Substitutions in a minibinder against an Acinetobacter aldehyde-activating protein

Target sequence, possibly one domain of the protein: MQQAKYHGSCLCGAVQYELLDDFNDIIQCHCQKCRKATGTAFATNAPVHKDIFKLVQGAAQLKAFASSPDAKRYFCGECGSPVYSVKDTAPEIYRIRIGLINEDIPHHIAKHAFVGSKANWDQILDDVPQFDAFPT

Starting minibinder, 92 residues: GLTKDQQKRFAKLIAKMKKAAKEAGLPYFEKYIKAFKKAVEAAKKGDKKAIKKKYKKAEKKYNEFLEKEKGFKDEDLPQDIYPNMQLIKFMQ

The site on the target combines strand residues, including Ile27, Pro47, His49, Lys87, Ile93 and Arg95, with the loop from Asp88 to Glu92 and the tail from Phe131 to Thr136. The binder meets it mainly through helix 4, with additional contacts from helices 1 and 3 and a loop. All structures and outcomes here are model predictions, untested by experiment. Each mutant is compared with the reference, the best design so far.

The first mutant is D80K, in helix 4, where the binder's Asp80 hydrogen-bonds to and packs against target Thr89. It ranks lower. The lysine mutant has no reliable pose, but a positive charge near target Lys87 is a plausible liability.

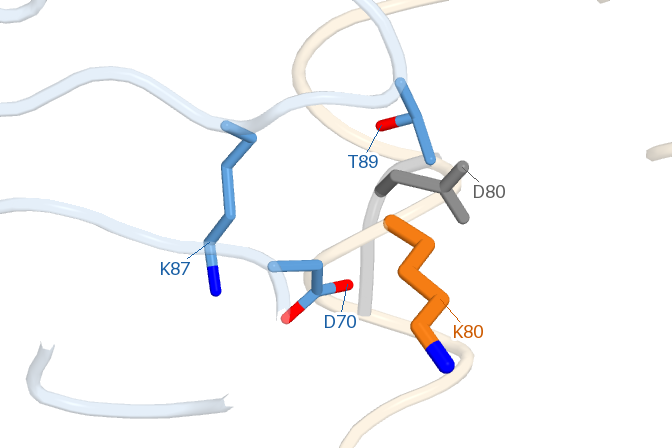
D80K near target Asp70, Lys87 and Thr89, with the old side chain gray, the new one orange and target residues blue. Here and below, any dashes link polar atoms that lie close in one sampled model; the text counts only contacts that most of the models share.

E59D shortens a helix 3 glutamate that only grazes target Lys111. The calculation is essentially indifferent, and the reference stays. The aspartate makes no persistent contact, suggesting that this peripheral position contributes little.

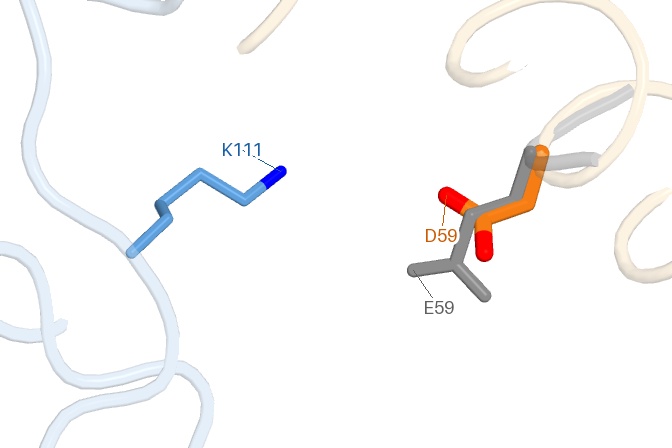
E59D beside target Lys111.

Y82F/Q86M alters helix 4, where Tyr82 lies against target Ile27, Phe134 and Thr136, and Gln86 against target Pro47 and Ile93. The predicted gain is large, and this becomes the reference. Phe82 keeps Ile27 and Phe134 and trades Thr136 for Pro47, Met86 retains the glutamine's partners, and binder Pro83 now touches target Ile93. Shedding a hydroxyl and an amide probably suits this nonpolar patch, though the two effects cannot be separated.

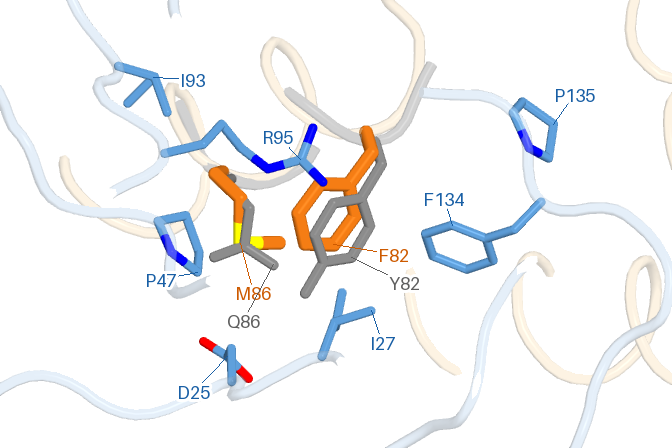
Y82F/Q86M among target Ile27, Pro47, Ile93 and Phe134.

Q79M replaces a helix 4 glutamine whose backbone hydrogen-bonds to target Lys87. The calculation strongly disfavors it, and no dependable pose emerges. Methionine could make the same backbone bond, so that contact does not explain the result.

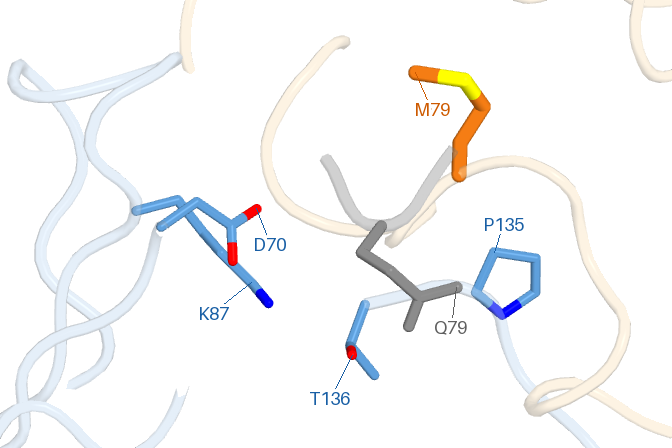
Q79M laid onto the earlier design's pose, near target Asp70, Lys87, Pro135 and Thr136.

L66I/L77F changes two leucines facing the target's tail: Leu66 in helix 3 touches Phe131 and Phe134, and Leu77 in helix 4 touches Pro135. The pair ranks lower. Ile66 contacts Phe131 and Pro135, while Phe77 finds no stable partner. Binder Tyr62 picks up the tail, but binder Ile81 loses Pro135 and Gln79 loses its bond to target Lys87. Either substitution could be behind this rearrangement.

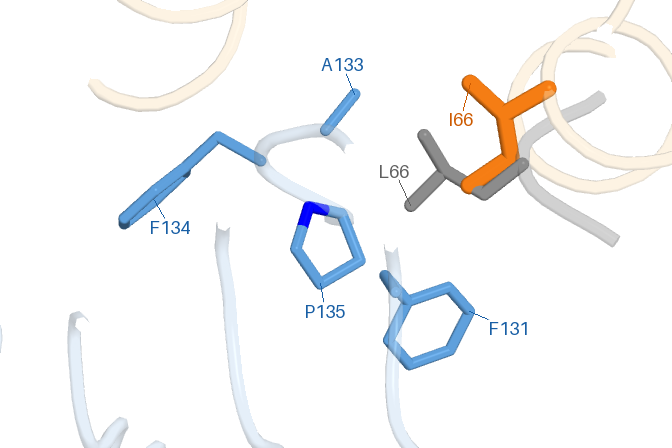
L66I against target Phe131, Ala133, Phe134 and Pro135.

D74G removes the side chain of a binder loop residue resting on target Phe114. A large predicted loss follows, with no trustworthy placement of the binder. Besides giving up that contact, glycine may loosen the loop leading into helix 4.

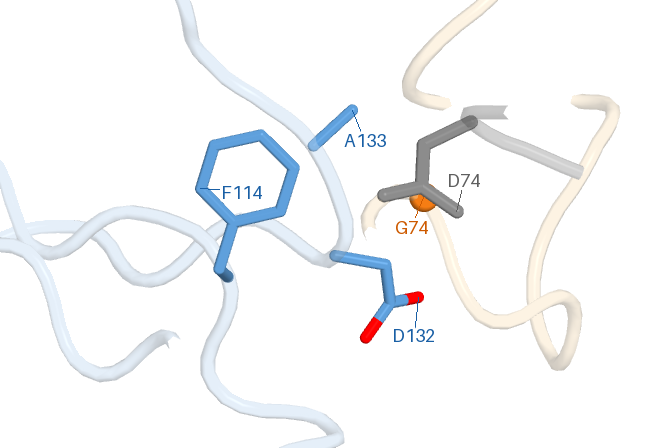
D74G near target Phe114, Asp132 and Ala133.

M86I exchanges one hydrophobic residue for another where the binder's Met86 meets target Pro47 and Ile93. It ranks far lower, and its pose is uncertain. Glutamine and methionine both fit here and are unbranched near the backbone, so isoleucine's shorter, beta-branched shape is the likely problem.

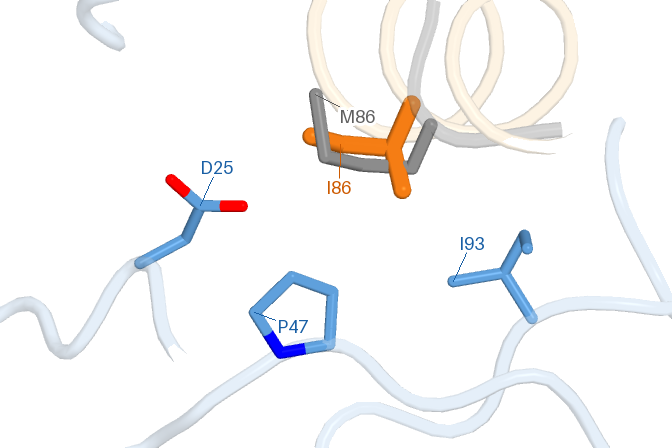
M86I beside target Asp25, Pro47 and Ile93.

P78M replaces a helix 4 proline that just brushes target Pro135. The calculation favors it, making it the new reference. Met78 packs against target Ala133. Binder Tyr62 and Leu66 stop packing on target Phe134, and Tyr62 instead hydrogen-bonds to its backbone and contacts Pro135 and Thr136. The longer side chain probably helps seat the tail, and removing proline may also relax the local backbone.

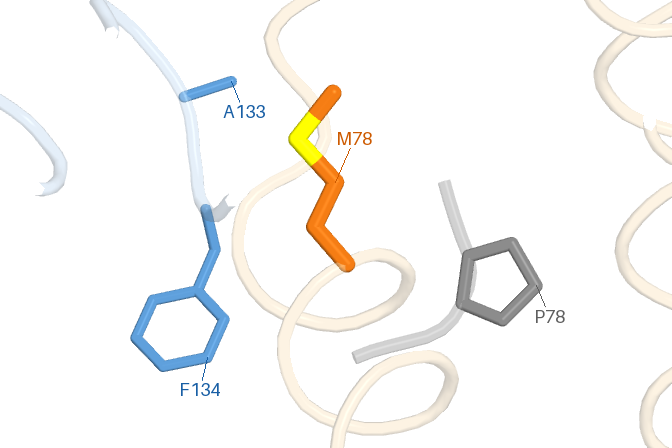
P78M near target Ala133 and Phe134, with the old binder laid onto the new pose.

In L66F/F82V, the binder's Leu66 starts out against target Phe131 and Pro135, and its Phe82 against Ile27, Pro47, Arg95, Phe134 and Thr136. The result is a large predicted loss. Phe66 still lies along the tail, but Val82 retains only Phe134, and binder Asp76 and Gln79 lose their polar links to target Lys87 and Arg95. A cavity left by valine seems likely, although L66F may share the blame.

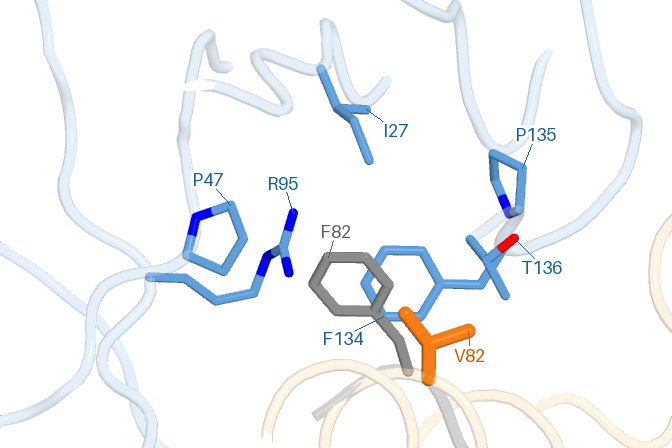
F82V among target Ile27, Pro47, Arg95 and Phe134.

F90P substitutes the helix 4 ring that covers target Pro47, Val48, His49 and Ile93. This mutant ranks much lower. Pro90 has no lasting contact, and the salt bridge from binder Asp76 to target Lys87 disappears. Proline presumably both uncovers the patch and distorts the end of the helix.

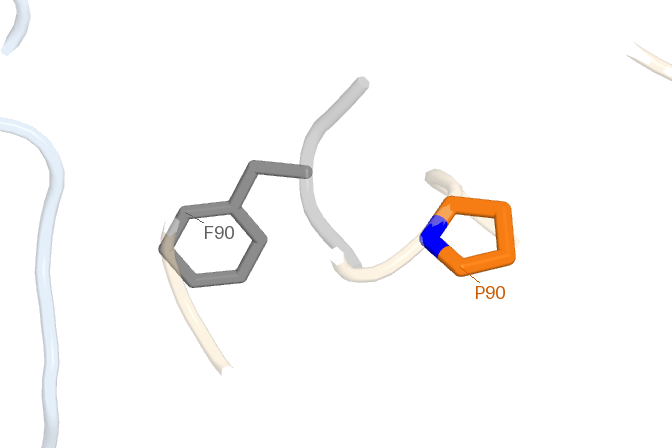
F90P with the old binder laid onto the new pose, and no target residue close enough to draw.

L87F enlarges the binder's Leu87, which sits on target Glu92 and Ile93. It is disfavored by the calculation. The ring touches the same residues, so the contacts offer no clear explanation; leucine may simply fit the space better.

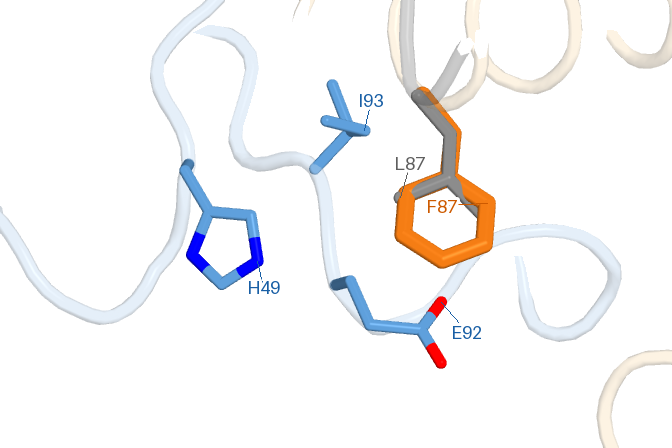
L87F beside target His49, Glu92 and Ile93.

Q79M is now made in the reference carrying Met78, where Gln79 packs against target Lys87 and Phe114 and hydrogen-bonds to Arg95. This time it ranks higher and is carried forward. Met79 lies against target Phe114, Phe134 and Arg95, apparently exchanging a polar bond for more useful packing. The two backgrounds differ only by P78M, so that neighbor seems to position residue 79 where methionine can help.

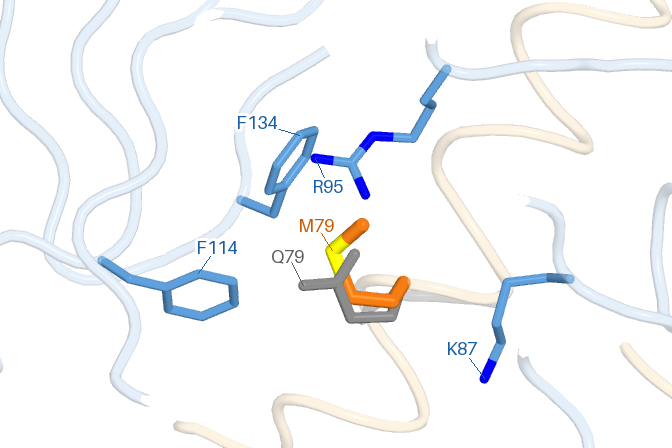
Q79M among target Lys87, Arg95, Phe114 and Phe134.

P83L replaces a proline within helix 4 that contacts target Ala90 and Ile93. It brings a predicted gain and becomes the reference. Leu83 reaches target Lys87, Ile93 and Arg95, and binder Met79 also gains Lys87, although binder Asp80 loses its hydrogen bond to target Thr89. Leucine likely packs on the aliphatic stems of the basic residues while restoring a backbone NH to the helix.

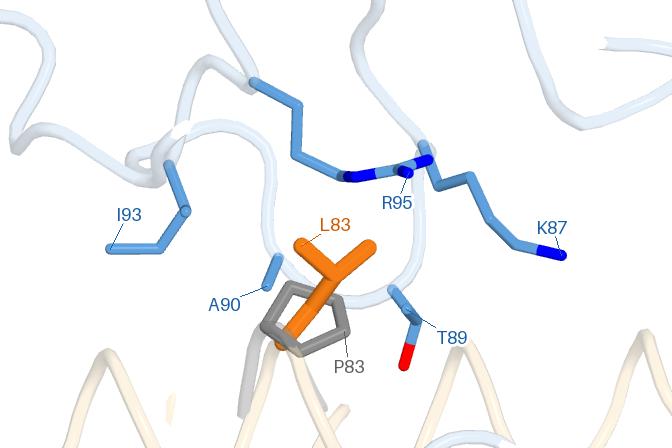
P83L among target Lys87, Ala90, Ile93 and Arg95.

D80E lengthens the binder's Asp80, which now forms a salt bridge with target Lys87, touches Thr89 and lies near the like-charged Asp70. The mutant ranks below the reference. Glu80 keeps only Thr89, and binder Asp76 also loses its bridge to Lys87, despite a new hydrogen bond from binder Asn84 to the Thr89 backbone. Together with D80K, this suggests that both charge and length matter here.

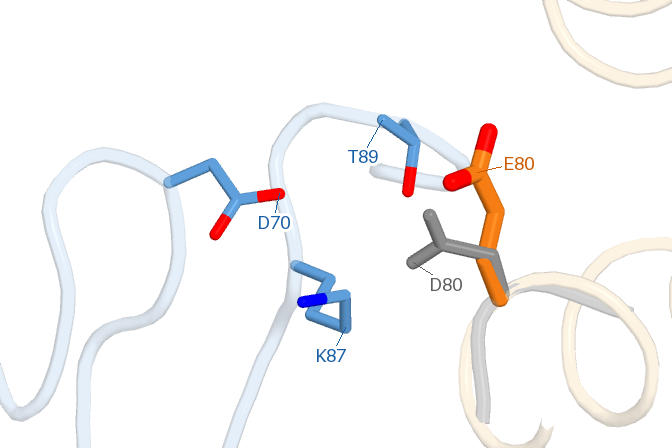
D80E near target Asp70, Lys87 and Thr89.

K73R/L87Y changes the binder's loop residue Lys73, salt-bridged to target Asp132, and its Leu87, on target Glu92 and Ile93. The calculation disfavors the combination. Arg73 keeps the bridge and adds packing, while Tyr87 extends to target His49, so the added contacts bring no net benefit. Given L87F, the aromatic ring is the likelier cause, but K73R is not tested alone.

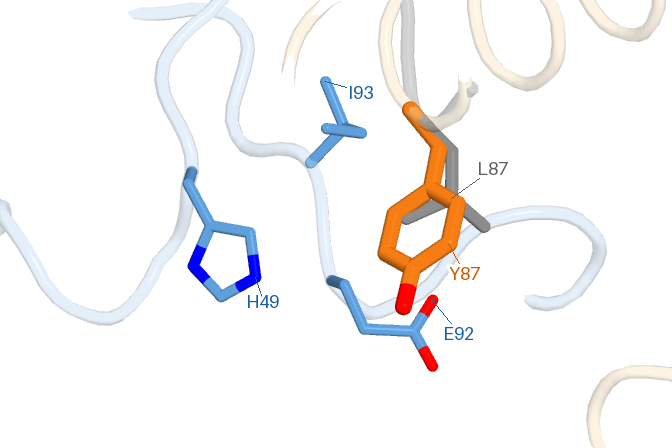
L87Y beside target His49, Glu92 and Ile93.

F82M puts a flexible chain in place of the binder ring that contacts target Ile27, Pro47 and Phe134. The outcome is a predicted loss. Met82 holds only Phe134, as valine did; binder Leu66 also loses target Ala133 and Pro135, and Met78 loses Phe114. An aromatic ring appears necessary to span the strands and the tail.

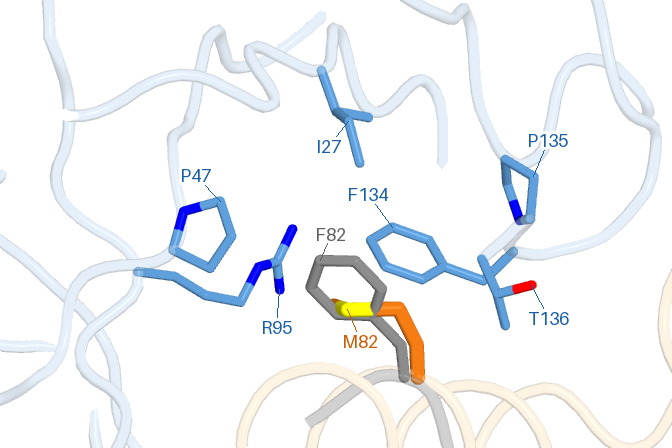
F82M among target Ile27, Pro47, Arg95 and Phe134.

The best design is therefore P78M/Q79M/Y82F/P83L/Q86M, which ranks far above the start and has a confidently predicted interface.

Final sequence: GLTKDQQKRFAKLIAKMKKAAKEAGLPYFEKYIKAFKKAVEAAKKGDKKAIKKKYKKAEKKYNEFLEKEKGFKDEDLMMDIFLNMMLIKFMQ

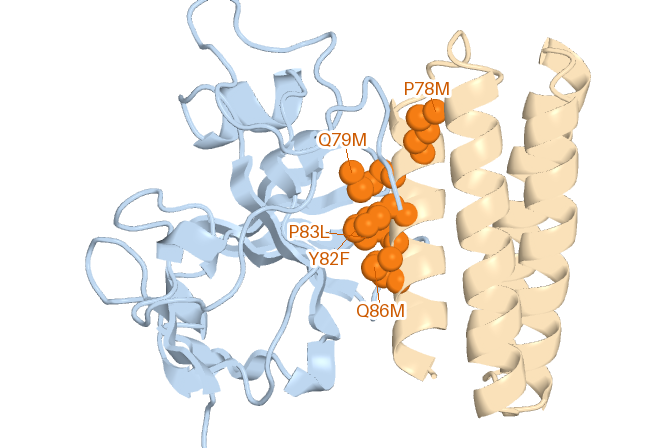
The final complex, with the target pale blue, the binder pale orange and side chains that differ from the start as orange spheres.

The predictions favor a largely hydrophobic face on binder helix 4. It needs phenylalanine at 82 to span target Ile27, Pro47 and Phe134, unbranched methionine at 86 on Pro47, and phenylalanine at 90 over Pro47, Val48, His49 and Ile93. Leucine suits binder positions 83 and 87, on either side of target Ile93. Methionine at 78 engages target Phe114 and Ala133, and methionine at 79 is favored only once Met78 is present.

Around this face, the models favor keeping binder Asp74 in the loop and the short, acidic Asp80 by target Lys87. The final design also retains salt bridges from binder Arg9, Lys73 and Lys89 to target Glu92, Asp132 and Asp25, respectively, though their individual value is untested. The calculations argue against glycine at 74, lysine or glutamate at 80, nonaromatic residues at 82, beta-branching at 86, aromatic rings at 87, and proline at 78, 83 or 90.